Designing an antibody against a lipoyl-binding domain

A lysine sits in a loop of the target, just ahead of a strand, where both chains of the starting antibody meet it. The target is a lipoyl-binding domain-containing protein from Gammaproteobacteria, and the binder is an antibody Fv. Nothing here was measured: the structures and all changes in binding are a model's predictions.

Target sequence: MINIQLQDEAWENLEAEIEALLDEWHVKVGDTVEAEQLLASVMVVKTSFDVLAPTAGTISKLLVEAQDNFTRGQALAELREA

Starting design: VH: QVQLVQSGAEVKKPGSSVKVSCKASGGSIKLHRISWVRQAPGQGLEWMGWIKPYLGKTNYAQKFQGRVIITADESSNTAYMELNSLKSEDTAVYYCAKEKRERYGNTVYSIFGEFDIWGQGTMVTVSS VL: DIVLTQTPLSLPVSLGDQASISCRSSQSLLDSYGLSYVHWYLQKPGQSPKLLIYKTSDRFSGVPDRFSGSGSGTDFTLKISRVEAEDLGVYFCSQVTDDPRITFGAGTKLELK

Predicted complex (target, then binder):
Amino acid sequence: MINIQLQDEAWENLEAEIEALLDEWHVKVGDTVEAEQLLASVMVVKTSFDVLAPTAGTISKLLVEAQDNFTRGQALAELREA
Amino acid sequence: QVQLVQSGAEVKKPGSSVKVSCKASGGSIKLHRISWVRQAPGQGLEWMGWIKPYLGKTNYAQKFQGRVIITADESSNTAYMELNSLKSEDTAVYYCAKEKRERYGNTVYSIFGEFDIWGQGTMVTVSS
Amino acid sequence: DIVLTQTPLSLPVSLGDQASISCRSSQSLLDSYGLSYVHWYLQKPGQSPKLLIYKTSDRFSGVPDRFSGSGSGTDFTLKISRVEAEDLGVYFCSQVTDDPRITFGAGTKLELK
């Protein structure tokens, strides 16, 4: 089981109270995904981030809803590795 | 390396419409943000809007809202810009451009408006 | 709307001169990170614009180190330490608003005296 999160590099030089926006999910629970497949679009002021699957597997949970904010270290999804 | 190749020059009458194509090669545009930028003769650059092809999501400059339609066809790897109700001041070279993408592990980012690859431009002339 | 004002609009030079181009924003471009981003493009005659500097100071791939960018907030500068013939053309700065909408400066034409 792998937790999907926005990589720490995206949060460098940000004040601790800054939140990211989960703009959109491109997968749903139960989807089979391949490594490098686009999972989510995320925004942090003037910068967009694409979060990719680190390995092939199945999306078992989505933990943040589209259009909701989230904080550094917060898991966005759970991926059951194939 | 992605390359963007645009459709050829067009001559149009006032009140008509034009649709310019922007075909990508060397990589998919599916996950890129594609912008359209125009340049009237002897003038500067004017951003018209963008599309994220995977999402079909668009954002248009206020000046063009209601007149511009930006679309993409993933199967042909092509973005399109349609400008309606043409006027003589719409005479310009129209460019498509894509934003640069950088990678951090399983995260890829782009800075809005950071255009690393441009099409060659399409001259649209609007004359009576 | 954010307006970018470039000065000068025309910059006549001799080859080997140092050149400096200003881009001033009508509003601060600082984001919530405390960063401000201006991009610079060169358009040679008959060509599409090409990216030179992104994120204010980062040189794009293949751009010689005689090009440097600096600035923050409202005031941004592109410098060319020694102008070469291939540097001639029109330079544009650009910025992005929060609802990602892009604006360009009017351009600075770098040309021979």

Numbering runs sequentially along each chain, with no antibody scheme, and the lysine is target K46. The heavy-chain CDR-H3 loop pairs its backbone with target K46, S48, D50 and L52, much as neighboring strands pair in a sheet. Each variant is made from, and compared with, the best design so far.

With light-chain D31→G + P100→L, predicted binding is improved. In CDR-L1, glycine gives up the aspartate's contact with target V45. In CDR-L3, leucine reaches target M43, where proline had no lasting contact, and light-chain D98 gains a salt bridge to target K46. Leucine suits a nonpolar methionine, but either swap could be responsible. Both are carried forward.

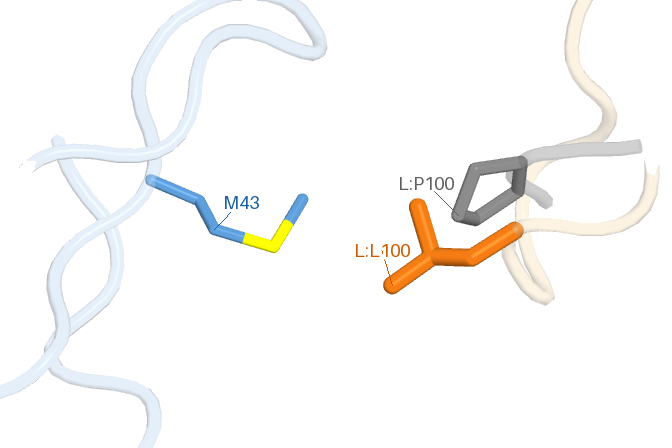
Light-chain P100→L beside target M43, with the old side chain gray, the new one orange and the target blue. Dashes in these pictures mark polar contacts in a single prediction; the text follows the consensus of the predictions, so the two can differ.

Heavy-chain R103→K + light-chain Y37→D comes out behind in the prediction and is dropped. Lysine preserves the CDR-H3 salt bridge to target E36, whereas aspartate in CDR-L1 loses the tyrosine's contact with target K46. The missing ring seems the likelier cause, though the swaps are not separated.

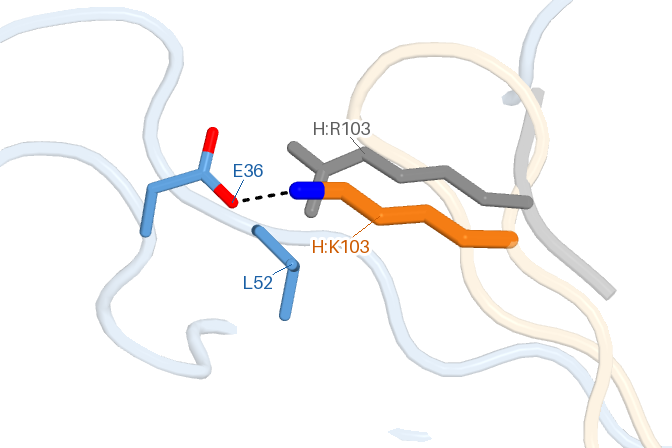
Heavy-chain R103→K with target E36 and L52.

Light-chain Y33→I leaves predicted binding essentially unchanged. The CDR-L1 tyrosine grazes target L14, E15 and I18, while isoleucine settles against I18 alone. Firmer nonpolar contact may offset the lost reach. The tyrosine stays.

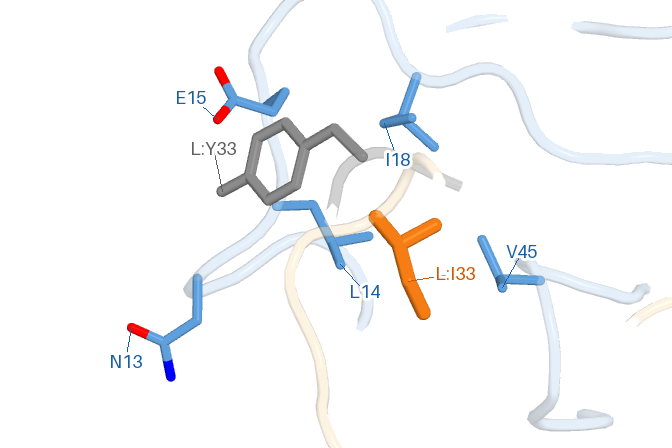
Light-chain Y33→I among target L14, E15, I18 and V45.

Predicted binding is reduced by heavy-chain R33→M. This CDR-H1 arginine lightly contacts target S48, and methionine finds no stable partner. Heavy-chain K52 picks up a hydrogen bond to that serine, apparently without compensating. Arginine is kept, and its positive charge may suit this acidic target.

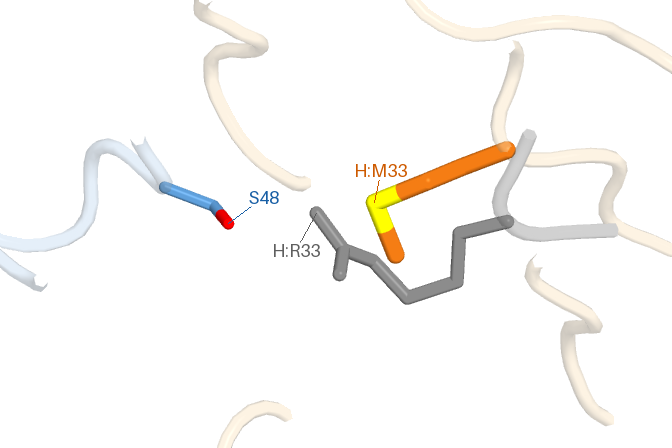
Heavy-chain R33→M near target S48.

Light-chain T97→D comes out ahead in the prediction and joins the best design so far. At this CDR-L3 position, both residues only skim target K46. Elsewhere, heavy-chain Y54 gains contact with target H26. The contacts do not clearly explain the gain, but a negative charge can attract a nearby lysine without forming a direct salt bridge.

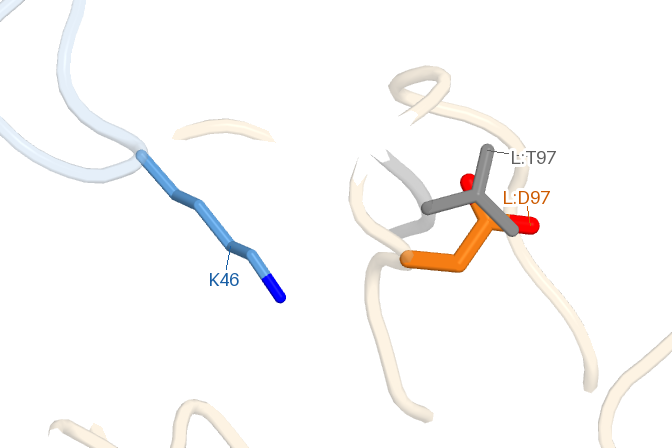
Light-chain T97→D near target K46.

Heavy-chain N106→Y falls behind in the prediction. The CDR-H3 asparagine hydrogen-bonds to the backbone of target L52 through its side chain, and to target Q7 through its backbone. Tyrosine loses those bonds, although it keeps the backbone pairing with L52, bonds to the backbone of target Q5 and spreads over Q7, V51, L52 and P54. A precise polar fit seems to matter more than broad coverage here, and asparagine remains.

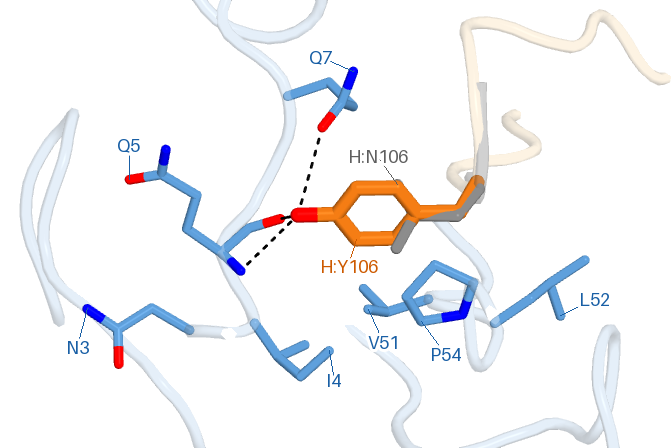
Heavy-chain N106→Y with target Q5, Q7, V51, L52 and P54.

Heavy-chain Y54→F comes out about level in the prediction and is not adopted. Without its hydroxyl, the CDR-H2 ring still rests on target L38 but leaves target H26, suggesting that the histidine contact contributes little.

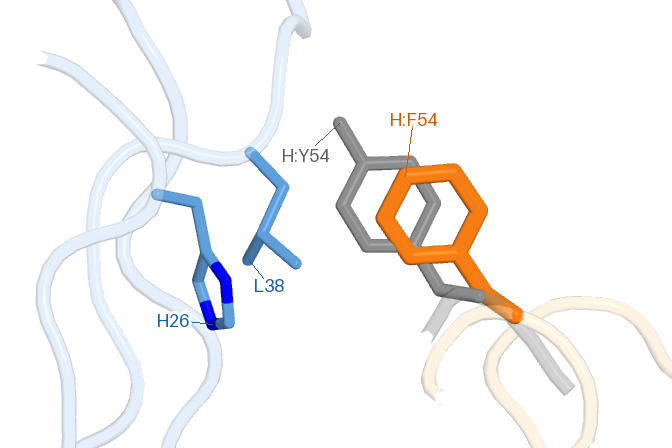
Heavy-chain Y54→F beside target H26 and L38.

For heavy-chain L31→Y + light-chain Y33→I, predicted binding is sharply reduced, and neither swap is kept. The CDR-H1 leucine lies against target L38, while the bulkier tyrosine only brushes L38 and D50. The light-chain isoleucine retains contact with target I18 and V45. Since that swap was neutral alone in an earlier background, suspicion falls on the heavy-chain tyrosine.

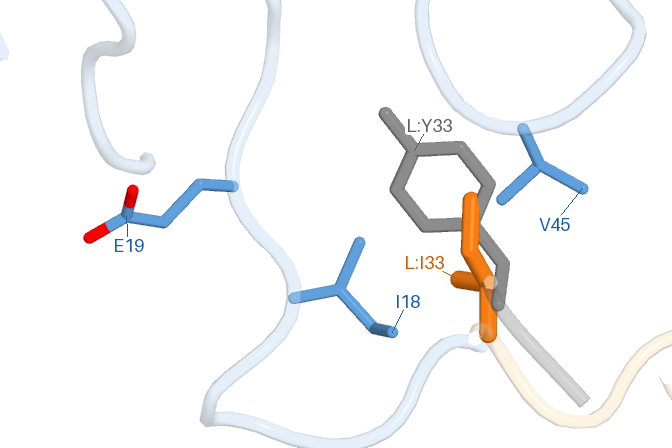
Light-chain Y33→I with target I18, E19 and V45.

Heavy-chain F112→Y + light-chain V96→Y comes out far behind in the prediction and is discarded. The CDR-H3 phenylalanine nestles against target M43, K46 and S48 and pairs its backbone with K46. Tyrosine keeps only the S48 contact. In CDR-L3, the other new tyrosine still touches and hydrogen-bonds to target K46, but elsewhere heavy-chain K52 loses its salt bridge to target D50. Enlarging both side chains may crowd the lysine's loop, though neither swap can be blamed alone.

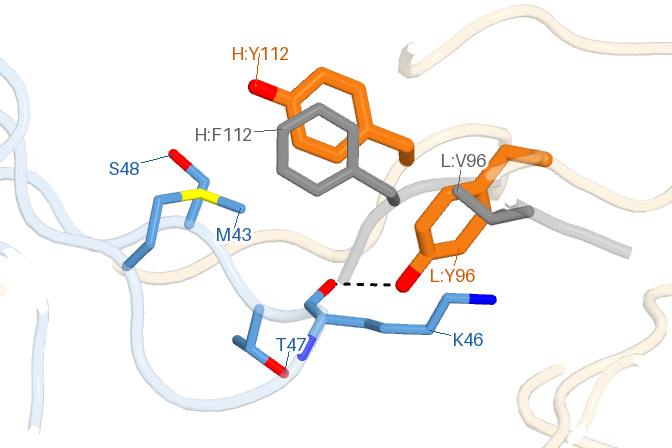
Heavy-chain F112→Y + light-chain V96→Y around target M43, K46, T47 and S48.

Heavy-chain L31→I + light-chain Y37→N greatly reduces predicted binding and is set aside. Isoleucine, which branches closer to the backbone than leucine, loses target L38. Asparagine loses the tyrosine's contacts with target V45 and K46. Either loss could matter, as both positions also changed in earlier variants that fell behind.

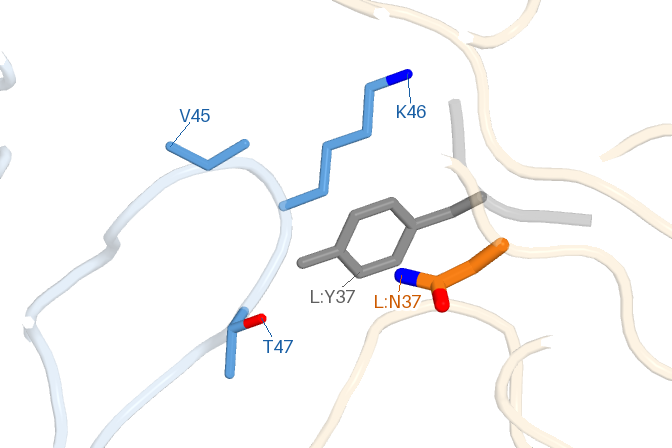
Light-chain Y37→N beside target V45, K46 and T47.

Predicted binding is improved with heavy-chain Y104→F, which is carried forward. The CDR-H3 tyrosine makes only glancing contact with target Q7, whereas phenylalanine fits against target Q7, F49 and the helical E9 and A10. A hydroxyl is costly to bury without a partner, so removing it may let the ring settle closer. Heavy-chain K57 also gains a salt bridge to target E24, and heavy-chain T107 shifts from target V51 to F49.

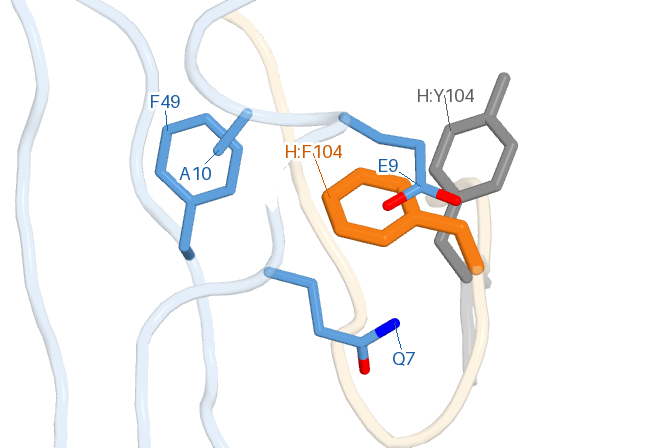
Heavy-chain Y104→F among target Q7, E9, A10 and F49.

Heavy-chain V108→R lands far behind in the prediction, so valine stays. Backbone pairing with target D50 survives, and arginine even adds contact with target L52, so the contacts do not explain the result. A long, charged side chain may be hard to accommodate in this paired stretch of CDR-H3, where valine naturally favors a strand.

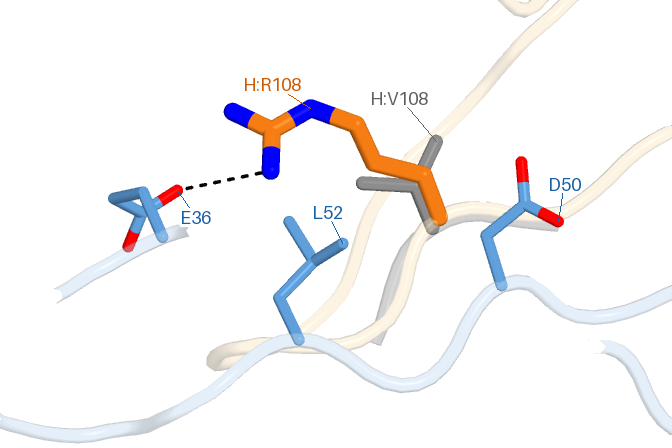
Heavy-chain V108→R with target E36, D50 and L52.

With heavy-chain L31→N + light-chain D98→W, predicted binding is strongly reduced, and the pair is dropped. Heavy-chain position 31 has only faint contact with target L38 and D50 both before and after. The clearer change is in CDR-L3, where tryptophan leans on target K46 but cannot replace the aspartate's salt bridge. That loss plausibly contributes, although the swap is not isolated and heavy-chain K57 also loses its bridge to target E24.

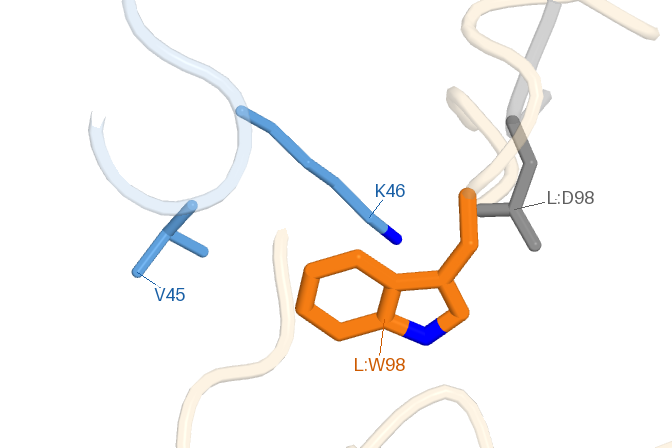
Light-chain D98→W beside target V45 and K46.

Light-chain L100→T makes little difference to predicted binding, and leucine is retained. The smaller, more polar threonine scarcely reaches target M43. This suggests that leucine's close contact was not the main source of the earlier gain, which may owe more to removing proline or to the accompanying glycine.

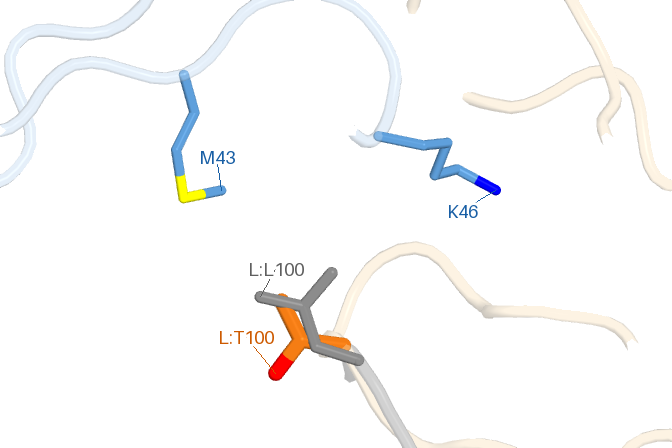
Light-chain L100→T near target M43 and K46.

After heavy-chain Y109→F, predicted binding is about unchanged. Either ring at this CDR-H3 position lies against target T47 and F49, so the hydroxyl appears dispensable. The best design so far keeps its tyrosine.

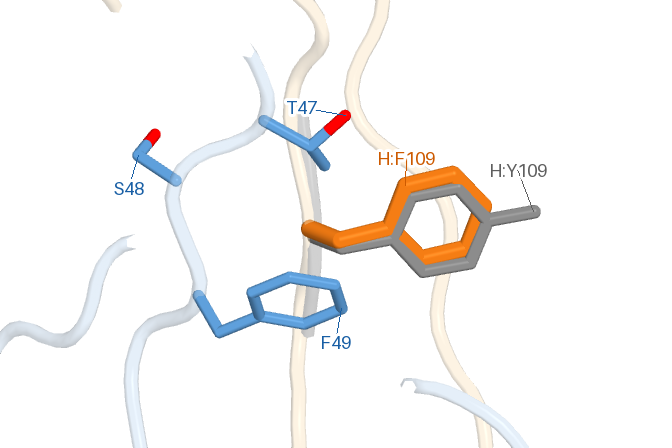
Heavy-chain Y109→F alongside target T47, S48 and F49.

Heavy-chain Y54→D roughly ties in the prediction and is not taken up. Aspartate abandons the ring's contacts with target H26 and L38 and puts a like charge near target D50. Those changes would suggest a penalty, so the contacts do not account for the tie. This CDR-H2 position may simply be tolerant.

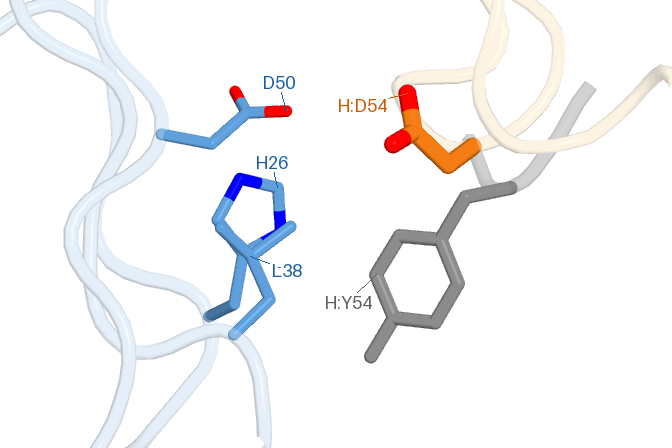
Heavy-chain Y54→D with target H26, L38 and D50.

Heavy-chain F104→I + F112→M comes out behind in the prediction, and both rings stay. Isoleucine holds target E9 but loses Q7, A10 and F49. Methionine keeps target M43 and K46, including the backbone pairing, but loses S48. Heavy-chain N106 and T107 also lose their hydrogen bonds to target Q7. Flat rings probably fill these surfaces better, though the cost cannot be divided between the swaps.

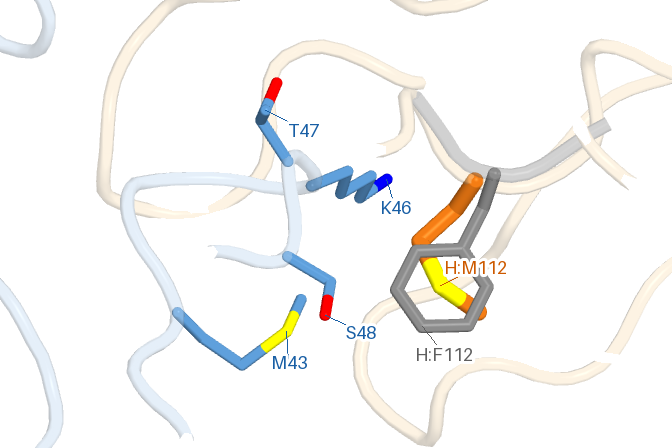
Heavy-chain F112→M with target M43, K46, T47 and S48.

The best design overall carries light-chain D31→G + T97→D + P100→L and heavy-chain Y104→F. It comes out far ahead of the start in the prediction, and its interface is modelled with confidence.

Final design: VH: QVQLVQSGAEVKKPGSSVKVSCKASGGSIKLHRISWVRQAPGQGLEWMGWIKPYLGKTNYAQKFQGRVIITADESSNTAYMELNSLKSEDTAVYYCAKEKRERFGNTVYSIFGEFDIWGQGTMVTVSS VL: DIVLTQTPLSLPVSLGDQASISCRSSQSLLGSYGLSYVHWYLQKPGQSPKLLIYKTSDRFSGVPDRFSGSGSGTDFTLKISRVEAEDLGVYFCSQVDDDLRITFGAGTKLELK

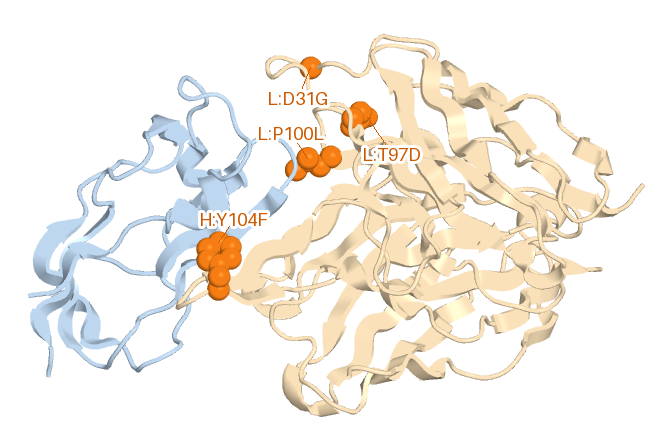
The whole final complex, with the target pale blue, the binder pale orange and side chains that differ from the start as orange spheres.

The predictions favor a binder whose CDR-H3 pairs with the target's backbone from K46 to L52, through heavy-chain N106, V108, S110 and F112. Along this loop they prefer a compact amide at 106, valine at 108, and phenylalanine at 104 and probably 112. Around target K46 they favor acidic light-chain residues at 97 and probably 98, with light-chain Y37 and V96 supplying close contact. Heavy-chain R33 is worth keeping beside target S48, while heavy-chain K52, K57, R101 and R103 meet the target's acidic D23, E24, E36 and D50.

The predictions argue against tyrosine at heavy-chain 106 and arginine at heavy-chain 108, even though both add contacts. They also discourage replacing heavy-chain L31 or F112, or light-chain Y37, V96 or D98, although that evidence comes only from paired swaps. Heavy-chain 54 and light-chain 33 and 100 appear to leave room for variation, and heavy-chain 109 accepts either tyrosine or phenylalanine.